# Reading a nanobody interface on an Rpn family nuclease

The target is an Rpn family recombination-promoting nuclease/putative transposase from Bacillaceae, and the chain used here may be only one domain of it. The binder is a nanobody of 119 residues. Both chains are numbered sequentially from their first residue, so the nanobody numbers do not follow an antibody scheme.

Target sequence: MEEIKQLDKDEAEQVLKLPNSWREKGIQEGELEAQKKIALNLLKEGLPIELISRATNLDYAEIEELRGRL

Starting nanobody: QVKLQESGGGLVQPGESLTLSCAVSVRGSRPLFSGWYRQAPGKQREMVASIISDGYAYYLDSVKGRFTVSRDNTKNTVKLQMNSLKPEDTAIYYCNAIFVYDYGVANYWGQGTQVTVSS

This is the structural model for those sequences.
């Protein structure tokens, strides 16, 4: 019962977010990698995570993961 | 090619106001971050305020509610309005701009302007 309700909601949300083609998926992945590289460089410059998150659209968890690689 | 020039520093009494201005000489590109740092004698340089290209502003906790950073994209200037100044605000204030290129960043600094709040 709950699984059926969640599936309907999740399916609609997933369809709206899915890329339409392999090219669109590749562009989205390239943009994410570019944002991560920028975030790493901003971390090296000592900027607060709040500013980095706002500028790169990465969430705090993603930025903390990048910080750990330093 | 990128030059930052500060103005507006000086000597003031506690509780008074100052406006710092920074002219950003650049062609074509806009910085991702523009802002102000300060450094008092014997202390580390600290970010006072920074404004992102989308207009979001960040402030050091001790200056929130007293300082306001703003940017005029038409004049390529960044301003810091400093109200209710205190002796602990005494420092050299540096204008700062950070540009993004090819996944790298370029960080530019002005020469600094002295702000002294007498007691």
């Amino acid at each position: 019962m709950e699984e059926i309700k969640q599936l309907d909601k999740d399916e609609a949300e997933q369809v709206l977010k899915l890329p339409n083609s392999w090219r669109e998926k590749g562009i989205q992945e390239g943009e994410l990698e570019a944002q991560k590289k920028i975030a790493l460089n901003l971390l090296k410059e000592g900027l607060p995570i709040e500013l980095i998150s706002r500028a790169t659209n990465l969430d705090y968890a993603e930025i903390e993961e990048l910080r750990g690689r330093l | 090619q990128v030059k930052l020039q500060e103005s507006g520093g000086g000597l003031v009494q506690p509780g008074e106001s100052l406006t710092l201005s920074c002219a950003v000489s650049v062609r074509g590109s806009r910085p991702l971050f523009s802002g102000w740092y300060r450094q008092a004698p014997g202390k580390q340089r600290e970010m006072v305020a920074s404004i992102i290209s989308d207009g979001y502003a960040y402030y050091l906790d001790s200056v929130k509610g007293r300082f306001t950073v703003s940017r005029d994209n038409t004049k390529n200037t960044v301003k810091l309005q400093m109200n209710s100044l205190k002796p602990e605000d005494t420092a050299i204030y540096y204008c700062n701009a950070i540009f993004v290129y090819d996944y790298g960043v370029a960080n530019y600094w002005g020469q600094g302007t002295q702000v002294t709040v007498s007691s």

The site is mostly helical. On the target, Ala34, Lys37, Ile38, Asn41, Leu42 and Glu45 form one stretch, and Glu50, Leu51, Arg54 and Ala55 form another, with Leu47 and Pro48 in the loop between them. It is a greasy surface with charges set into it. In the starting model, CDR3 covers the first stretch, CDR2 covers the second, and Phe33 of CDR1 reaches Leu42, Leu47, Leu51 and Ala55.

Everything below, structures and binding outcomes alike, is computed by prediction; none of it has been measured. Each candidate is built from the best design so far, called the parent sequence.

## The middle of CDR3 and the CDR2 tyrosines

The first candidate changes Ile98 to Phe. Ile98 sits in CDR3 and rests against the target's Leu47. Grafting this change onto the parent sequence is predicted to loosen its grip on the target, plainly, so the parent stays. Phe98 touches more of the target, reaching Leu42 and Glu45 as well as Leu47, but binder Asn107 loses its hydrogen bond to Glu45. The bulkier ring may be intruding on that polar contact.

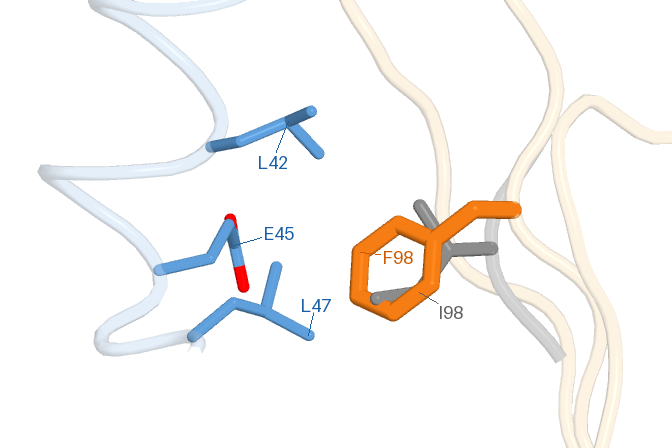
Ile98 to Phe in close-up, with the old side chain in gray, the new one in orange and target residues Leu42, Glu45 and Leu47 in blue. In every panel, a dashed line is a polar contact in that particular model; only those that persist from model to model count as bonds in the text.

The next candidate makes two changes in CDR2, Tyr56 to Ser and Tyr58 to Lys. Tyr56 hydrogen-bonds to the target's Glu50 and lies against Glu50, Leu51 and Arg54; Tyr58 contacts Pro48, Glu50 and Leu51. Toward the target, the double variant is predicted to be much the weaker binder, and it is set aside. The model does not place it reliably, so no new contacts can be described. Losing two aromatic rings from a largely greasy patch is a likely cause, though the pair cannot be separated here.

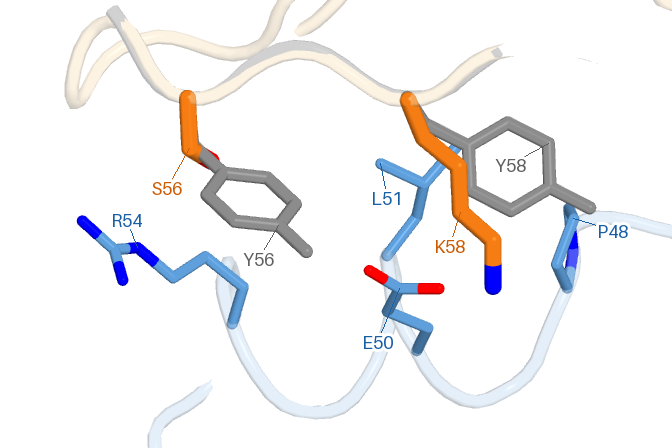
Tyr56 to Ser and Tyr58 to Lys, laid onto the earlier design's pose, beside target residues Pro48, Glu50, Leu51 and Arg54.

At CDR3 position 103, the change is Tyr103 to Leu. Tyr103 lies against the target's Ala34 and Lys37, and its backbone hydrogen-bonds to Asn41. Were the binder to take on this change, the expected result would be essentially no change in binding, and the parent is kept. Leu103 keeps all of those contacts, backbone bond included, which suggests that the aromatic ring is not essential at this spot.

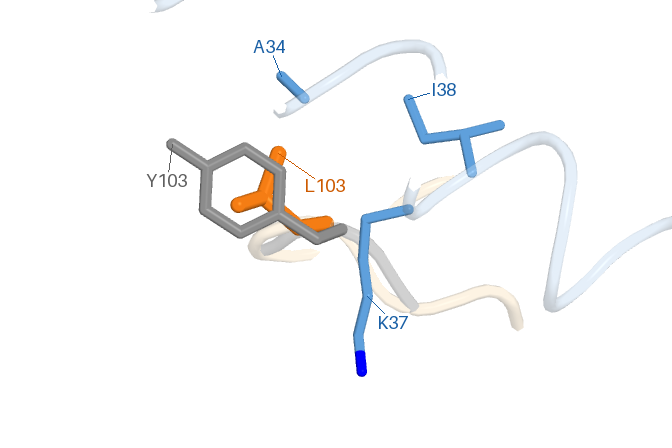
Tyr103 to Leu, shown with target residues Ala34, Lys37 and Ile38.

## CDR2 position 52 and the CDR3 loop

The next candidate changes Ile52 to Leu. Ile52 is a CDR2 residue in contact with the target's Leu51 and Arg54. The modelled binding outcome, with the parent sequence as the point of comparison, is a plain gain, and Leu52 is carried forward into the new parent. Leu52 touches Arg54 and Ala55 instead. The two side chains are equally greasy and similar in size, so a difference in shape may be what matters, but the contacts alone do not settle it.

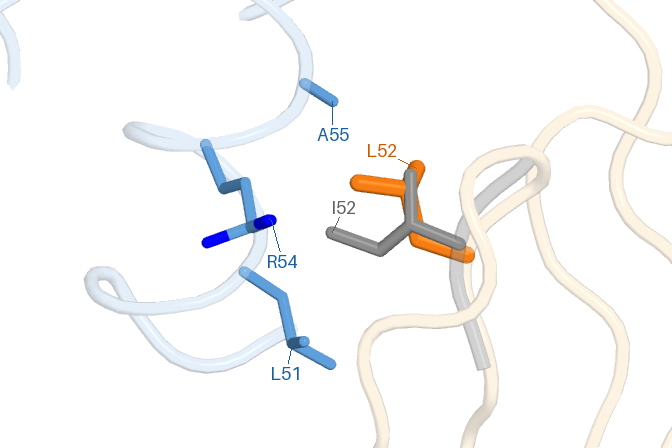
Ile52 to Leu, with target residues Leu51, Arg54 and Ala55.

Val100 to Ala comes next, in CDR3, where Val100 sits against the target's Ile38. Grafting it onto the parent is predicted to leave the grip on the target about the same, so Val100 stays. Ala100 makes only a faint contact with Ile38, while binder Ile98 picks up Leu42. That new contact may offset the smaller side chain.

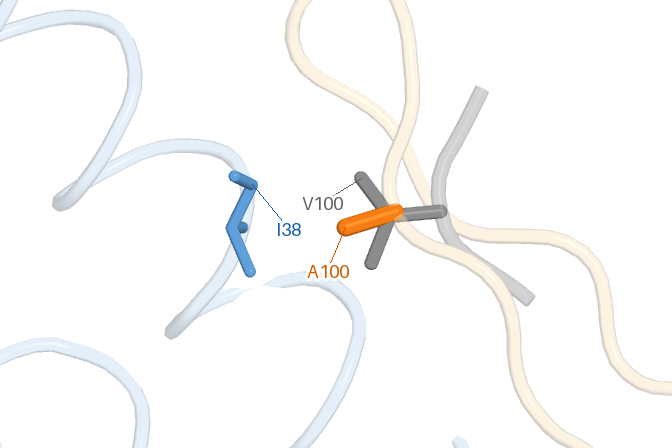
Val100 to Ala, facing target residue Ile38.

The following candidate changes Gly104 to Ala, also in CDR3. Gly104 only grazes the target's Asn41. Toward the target, the variant is predicted to be neither clearly stronger nor weaker, and it is not carried forward. Ala104 grazes Asn41 just as lightly, although the modelled pose shifts. A single added methyl group has little to offer at such a slight contact.

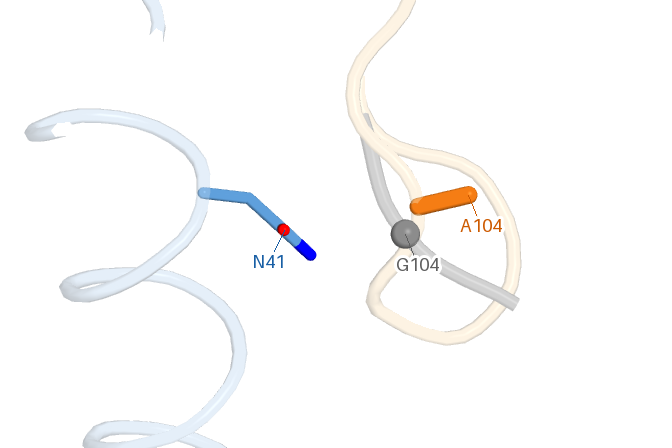
Gly104 to Ala, near target residue Asn41.

Two acidic changes in CDR2 follow, Asp54 to Glu and Tyr56 to Asp. Asp54 forms a salt bridge with the target's Arg54, next to the contacts of Tyr56 with Glu50, Leu51 and Arg54. Were the binder to take on both, the computed result would be a large loss of binding, and the parent remains. The pose shifts: Asp56 takes over the salt bridge to Arg54, Glu54 holds no steady contact, and framework residue Met47 comes away from Leu51. One salt bridge seems to have been exchanged for another at the cost of the tyrosine's broader contact.

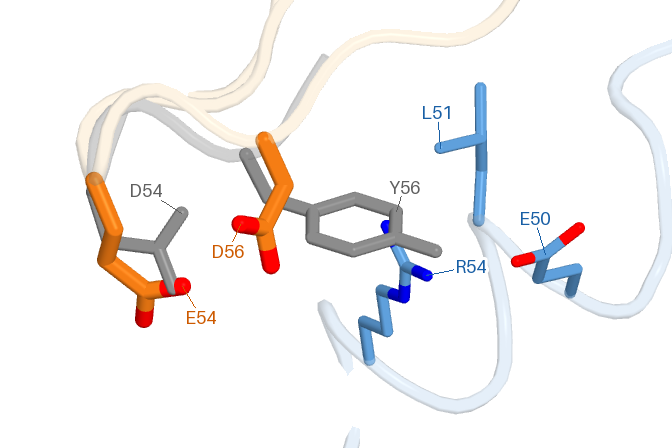
Asp54 to Glu and Tyr56 to Asp, with target residues Glu50, Leu51 and Arg54.

## Around Glu50 and Arg54

Here Tyr56 to Ile is paired with Val100 to Tyr. The first residue holds its usual place over the target's Glu50, Leu51 and Arg54; the second lies against Ile38. The predicted binding outcome for the pair is a large loss, and the parent is retained. No trustworthy placement emerges for either new side chain. Isoleucine cannot make the tyrosine's side-chain hydrogen bond to Glu50, which may contribute, but the share due to Tyr100 is unknown.

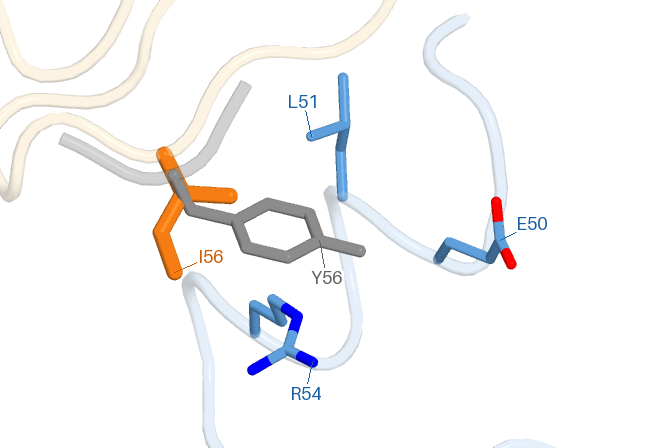
Tyr56 to Ile, one of the pair of changes, with target residues Glu50, Leu51 and Arg54.

The next candidate combines Asp54 to Phe with Val100 to Ala. Asp54 supplies the salt bridge to the target's Arg54, and Val100 touches Ile38. Grafting the pair onto the parent is predicted to loosen its grip severely, and neither change is kept. Phe54 finds no steady contact, Ala100 barely reaches Ile38, and Asn107 no longer rests against Glu45. Because Val100 to Ala alone made little difference in this same parent, suspicion falls on Phe54, which has no charge to offer Arg54.

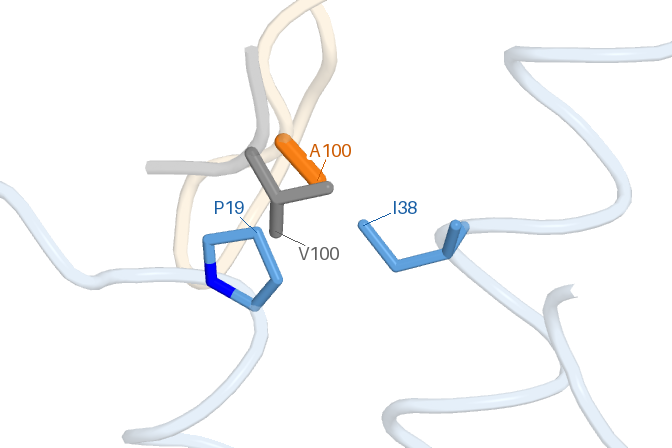
Val100 to Ala, from the candidate that also carries Asp54 to Phe, with the old binder laid onto the new pose and target residues Pro19 and Ile38 drawn.

Ser50 to Pro, in CDR2, is tried together with Gly104 to Tyr in CDR3. Ser50 only brushes the target's Leu51, and Gly104 only brushes Asn41. Toward the target, the double variant is predicted to be about as strong as the parent, which is left as it was. Pro50 gains contact with Leu47 and Leu51, and Ile98 gains Glu45, but Met47 trades Leu51 for Leu47 and Tyr58 drops Glu50. Tyr104 still only brushes Asn41. The gains and losses may simply cancel.

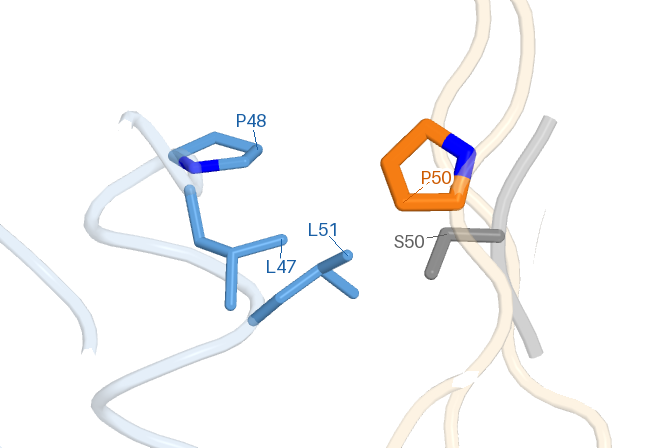
Ser50 to Pro, from the candidate that also carries Gly104 to Tyr, with target residues Leu47, Pro48 and Leu51.

The next pair is Leu52 to Trp and Asn107 to Lys. Leu52 contacts the target's Arg54 and Ala55; Asn107, at the far end of CDR3, hydrogen-bonds to Glu45. Were the binder to take on both, the predicted result would be a large loss of binding, and the parent stands. The model gives no dependable position for either. Tryptophan is far larger than leucine and may not fit, but the two changes cannot be told apart.

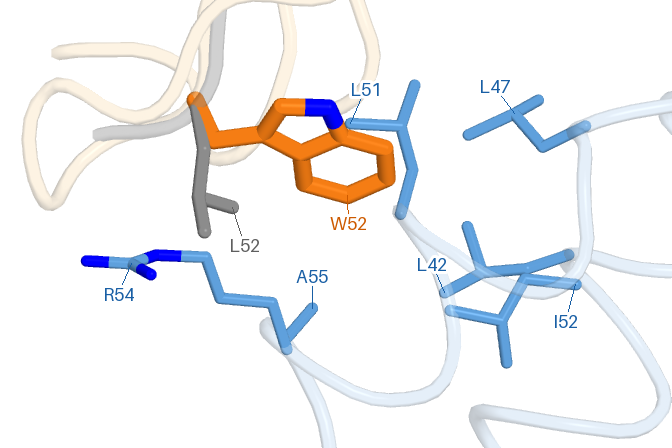
Leu52 to Trp, laid onto the earlier design's pose, with target residues Leu42, Leu47, Leu51, Ile52, Arg54 and Ala55.

Tyr56 to His now comes with Val100 to Pro. The old residues are again the tyrosine bonded to the target's Glu50 and the valine on Ile38. The modelled binding outcome, against the parent, is a large loss, and the pair is dropped. Neither new residue is confidently placed, so the contacts offer no explanation. Histidine is a smaller, more polar ring than tyrosine, and proline may also disturb the loop.

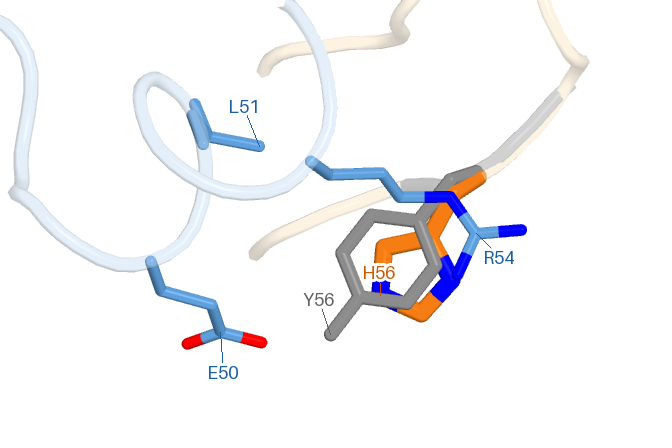
Tyr56 to His, laid onto the earlier design's pose, with target residues Glu50, Leu51 and Arg54.

The next candidate brings charge to both CDR2 positions, Leu52 to Asp and Tyr56 to Arg. Leu52 touches Arg54 and Ala55 of the target, and Tyr56 touches Glu50, Leu51 and Arg54. Grafting both onto the parent is predicted to loosen its grip greatly, and the parent is kept. The new side chains have no reliable placement. Putting a positive charge near the target's Arg54 is a plausible part of the problem.

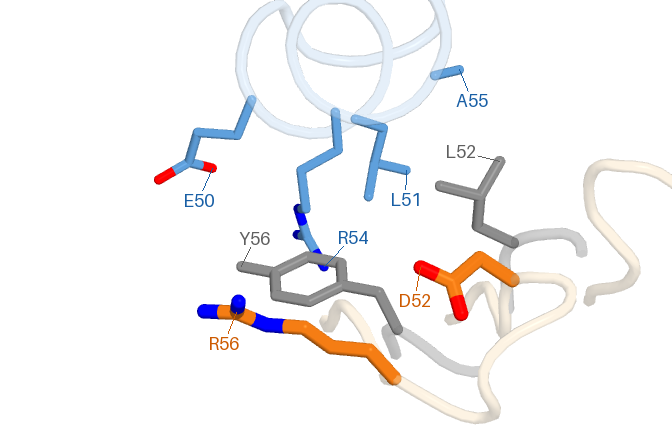
Leu52 to Asp and Tyr56 to Arg, with target residues Glu50, Leu51, Arg54 and Ala55.

## CDR1, the CDR3 tip and position 56

Phe33 to Asp moves attention to CDR1. Phe33 fills the space among the target's Leu42, Leu47, Leu51 and Ala55. Toward the target, the variant is predicted to be plainly the weaker binder, so Phe33 remains. Asp33 keeps only faint contact with Leu47 and Leu51, although Leu32 gains Leu42 and Leu52 gains Leu51. A charged side chain is poorly suited to such a greasy pocket.

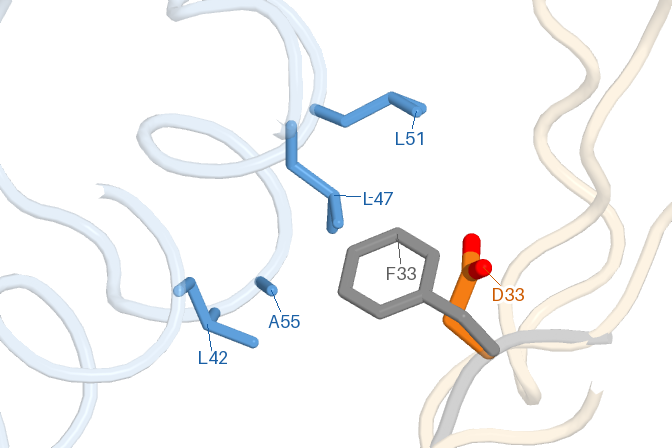
Phe33 to Asp, among target residues Leu42, Leu47, Leu51 and Ala55.

Next, Tyr103 to Ile is joined with Gly104 to Asp. In the current parent's model, Tyr103 only lightly touches the target's Lys37, and Gly104 only lightly touches Asn41. Were the binder to take on both, the expected result would be a plain improvement in binding, and both changes pass into the new parent. Ile103 now lies against Ala34, Lys37 and Ile38, with its backbone hydrogen-bonded to Asn41, while Asp104 still barely meets Asn41. The wider greasy contact may help, but the pair was never split, so neither change earns the credit alone.

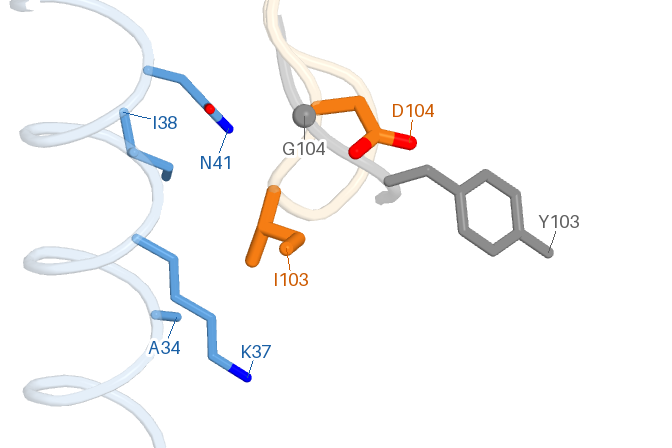
Tyr103 to Ile and Gly104 to Asp, with the old binder laid onto the new pose and target residues Ala34, Lys37, Ile38 and Asn41 drawn.

Tyr56 to Trp then tests a larger aromatic in CDR2. The tyrosine hydrogen-bonds to the target's Glu50 and contacts Glu50, Leu51 and Arg54. The predicted binding outcome is a plain loss, and Tyr56 stays. Trp56 keeps all three packing contacts, and Ser50 even gains Leu51, but the hydrogen bond to Glu50 is gone. That missing bond is the likeliest reason.

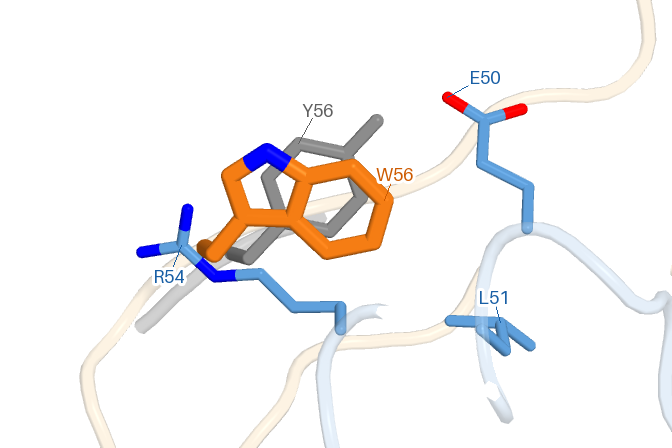
Tyr56 to Trp, with target residues Glu50, Leu51 and Arg54.

Tyr56 to Asp is now made on its own, replacing the same hydrogen bond and the same three contacts. Grafting it onto the parent is predicted to loosen its grip on the target by a large margin, and it is not kept. Asp56 forms a salt bridge with Arg54, but Asp54 loses its own, Leu52 loses Ala55, and contact with Glu50 and Leu51 disappears. The new charge pair appears to replace an old one rather than add to it.

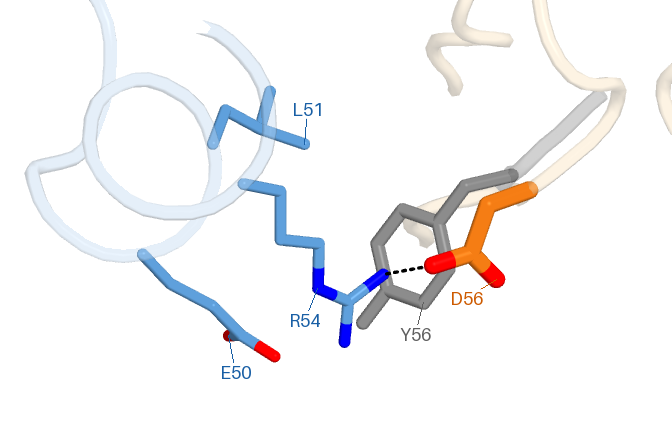
Tyr56 to Asp, with target residues Glu50, Leu51 and Arg54.

Tyr56 to Arg, also alone, puts a positive charge where the tyrosine met Glu50, Leu51 and Arg54. Toward the target, it is predicted to be much the weaker binder, and the parent persists. Arg56 lies against Arg54 and makes no contact with Glu50. Two like charges side by side probably repel.

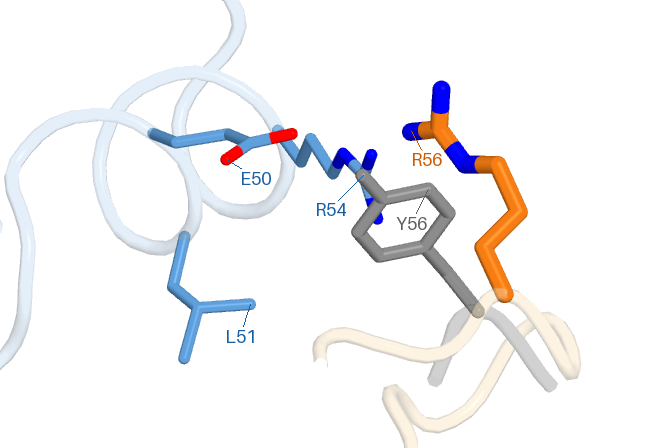
Tyr56 to Arg, with target residues Glu50, Leu51 and Arg54.

The last candidate returns to CDR1 with Leu32 to Phe. Leu32 rests against the target's Ala55. Were the binder to take on this change, the modelled result would be a large loss of binding, and Leu32 is retained. Phe32 adds Leu42 to Ala55, and Leu52 gains Leu51, but neighbouring Phe33 gives up Leu42 and Ala55, and Tyr56 no longer lies against Glu50. The larger ring seems to displace its neighbour.

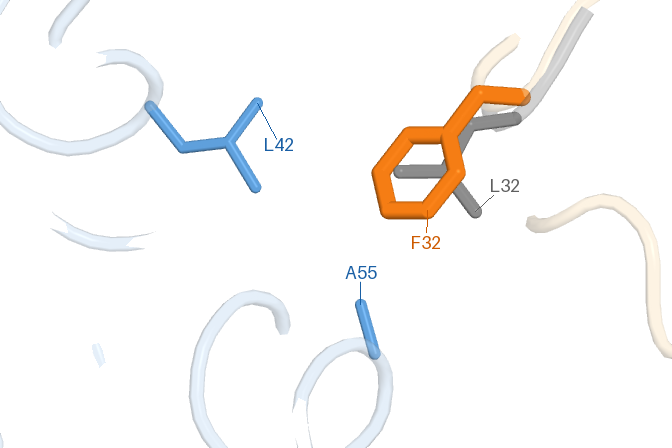
Leu32 to Phe, with target residues Leu42 and Ala55.

The overall best is therefore the parent carrying Ile52 to Leu, Tyr103 to Ile and Gly104 to Asp. It is predicted to bind far better than the starting nanobody, with moderate confidence in its modelled interface.

Final nanobody: QVKLQESGGGLVQPGESLTLSCAVSVRGSRPLFSGWYRQAPGKQREMVASILSDGYAYYLDSVKGRFTVSRDNTKNTVKLQMNSLKPEDTAIYYCNAIFVYDIDVANYWGQGTQVTVSS

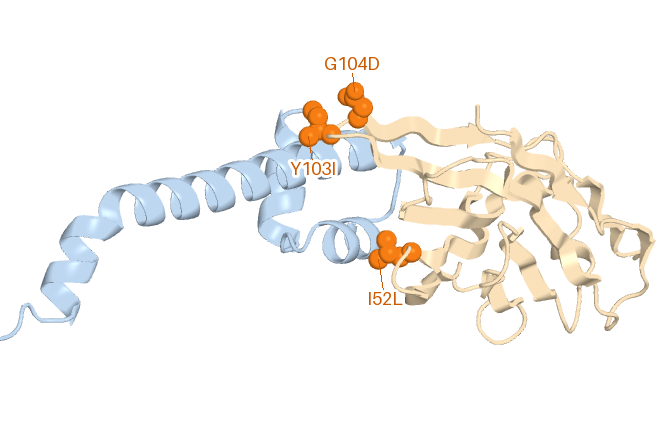
The whole final complex, with the target in pale blue, the binder in pale orange and the side chains that differ from the start as orange spheres.

## What this site wants from a binder

The predictions favor keeping tyrosine at position 56. Every replacement there is predicted to bind less well, and the three tested alone point the same way: tryptophan keeps the packing but loses the bond to Glu50, while aspartate and arginine lose more. What suits this spot is an aromatic ring that can also hydrogen-bond. Beside it, an acid at position 54 pairs with the target's Arg54. Phenylalanine there looks harmful, though it was tried only alongside another change, and the effect of glutamate remains unresolved.

In CDR1, the predictions favor a large greasy side chain at position 33 and a modest one at 32, since a bigger ring at 32 appears to disturb 33. Position 52 favors leucine over isoleucine; tryptophan and aspartate there appeared only in poor pairs, so they are cautions rather than verdicts.

CDR3 is more uneven. Ile98 is better left alone than enlarged to phenylalanine. Position 100 tolerates alanine. Position 103 accepts greasy side chains, with isoleucine favored in company with Asp104. Asn107 bonds to Glu45 and is worth preserving, though its only replacement, lysine, came with a second change. Met47, Tyr58 and Val105 also make contact, but none was tested on its own.

Above all, avoid spending a shared contact to gain a new one. Several candidates gain a contact in the model and are still predicted to bind worse, because a neighbour lets go.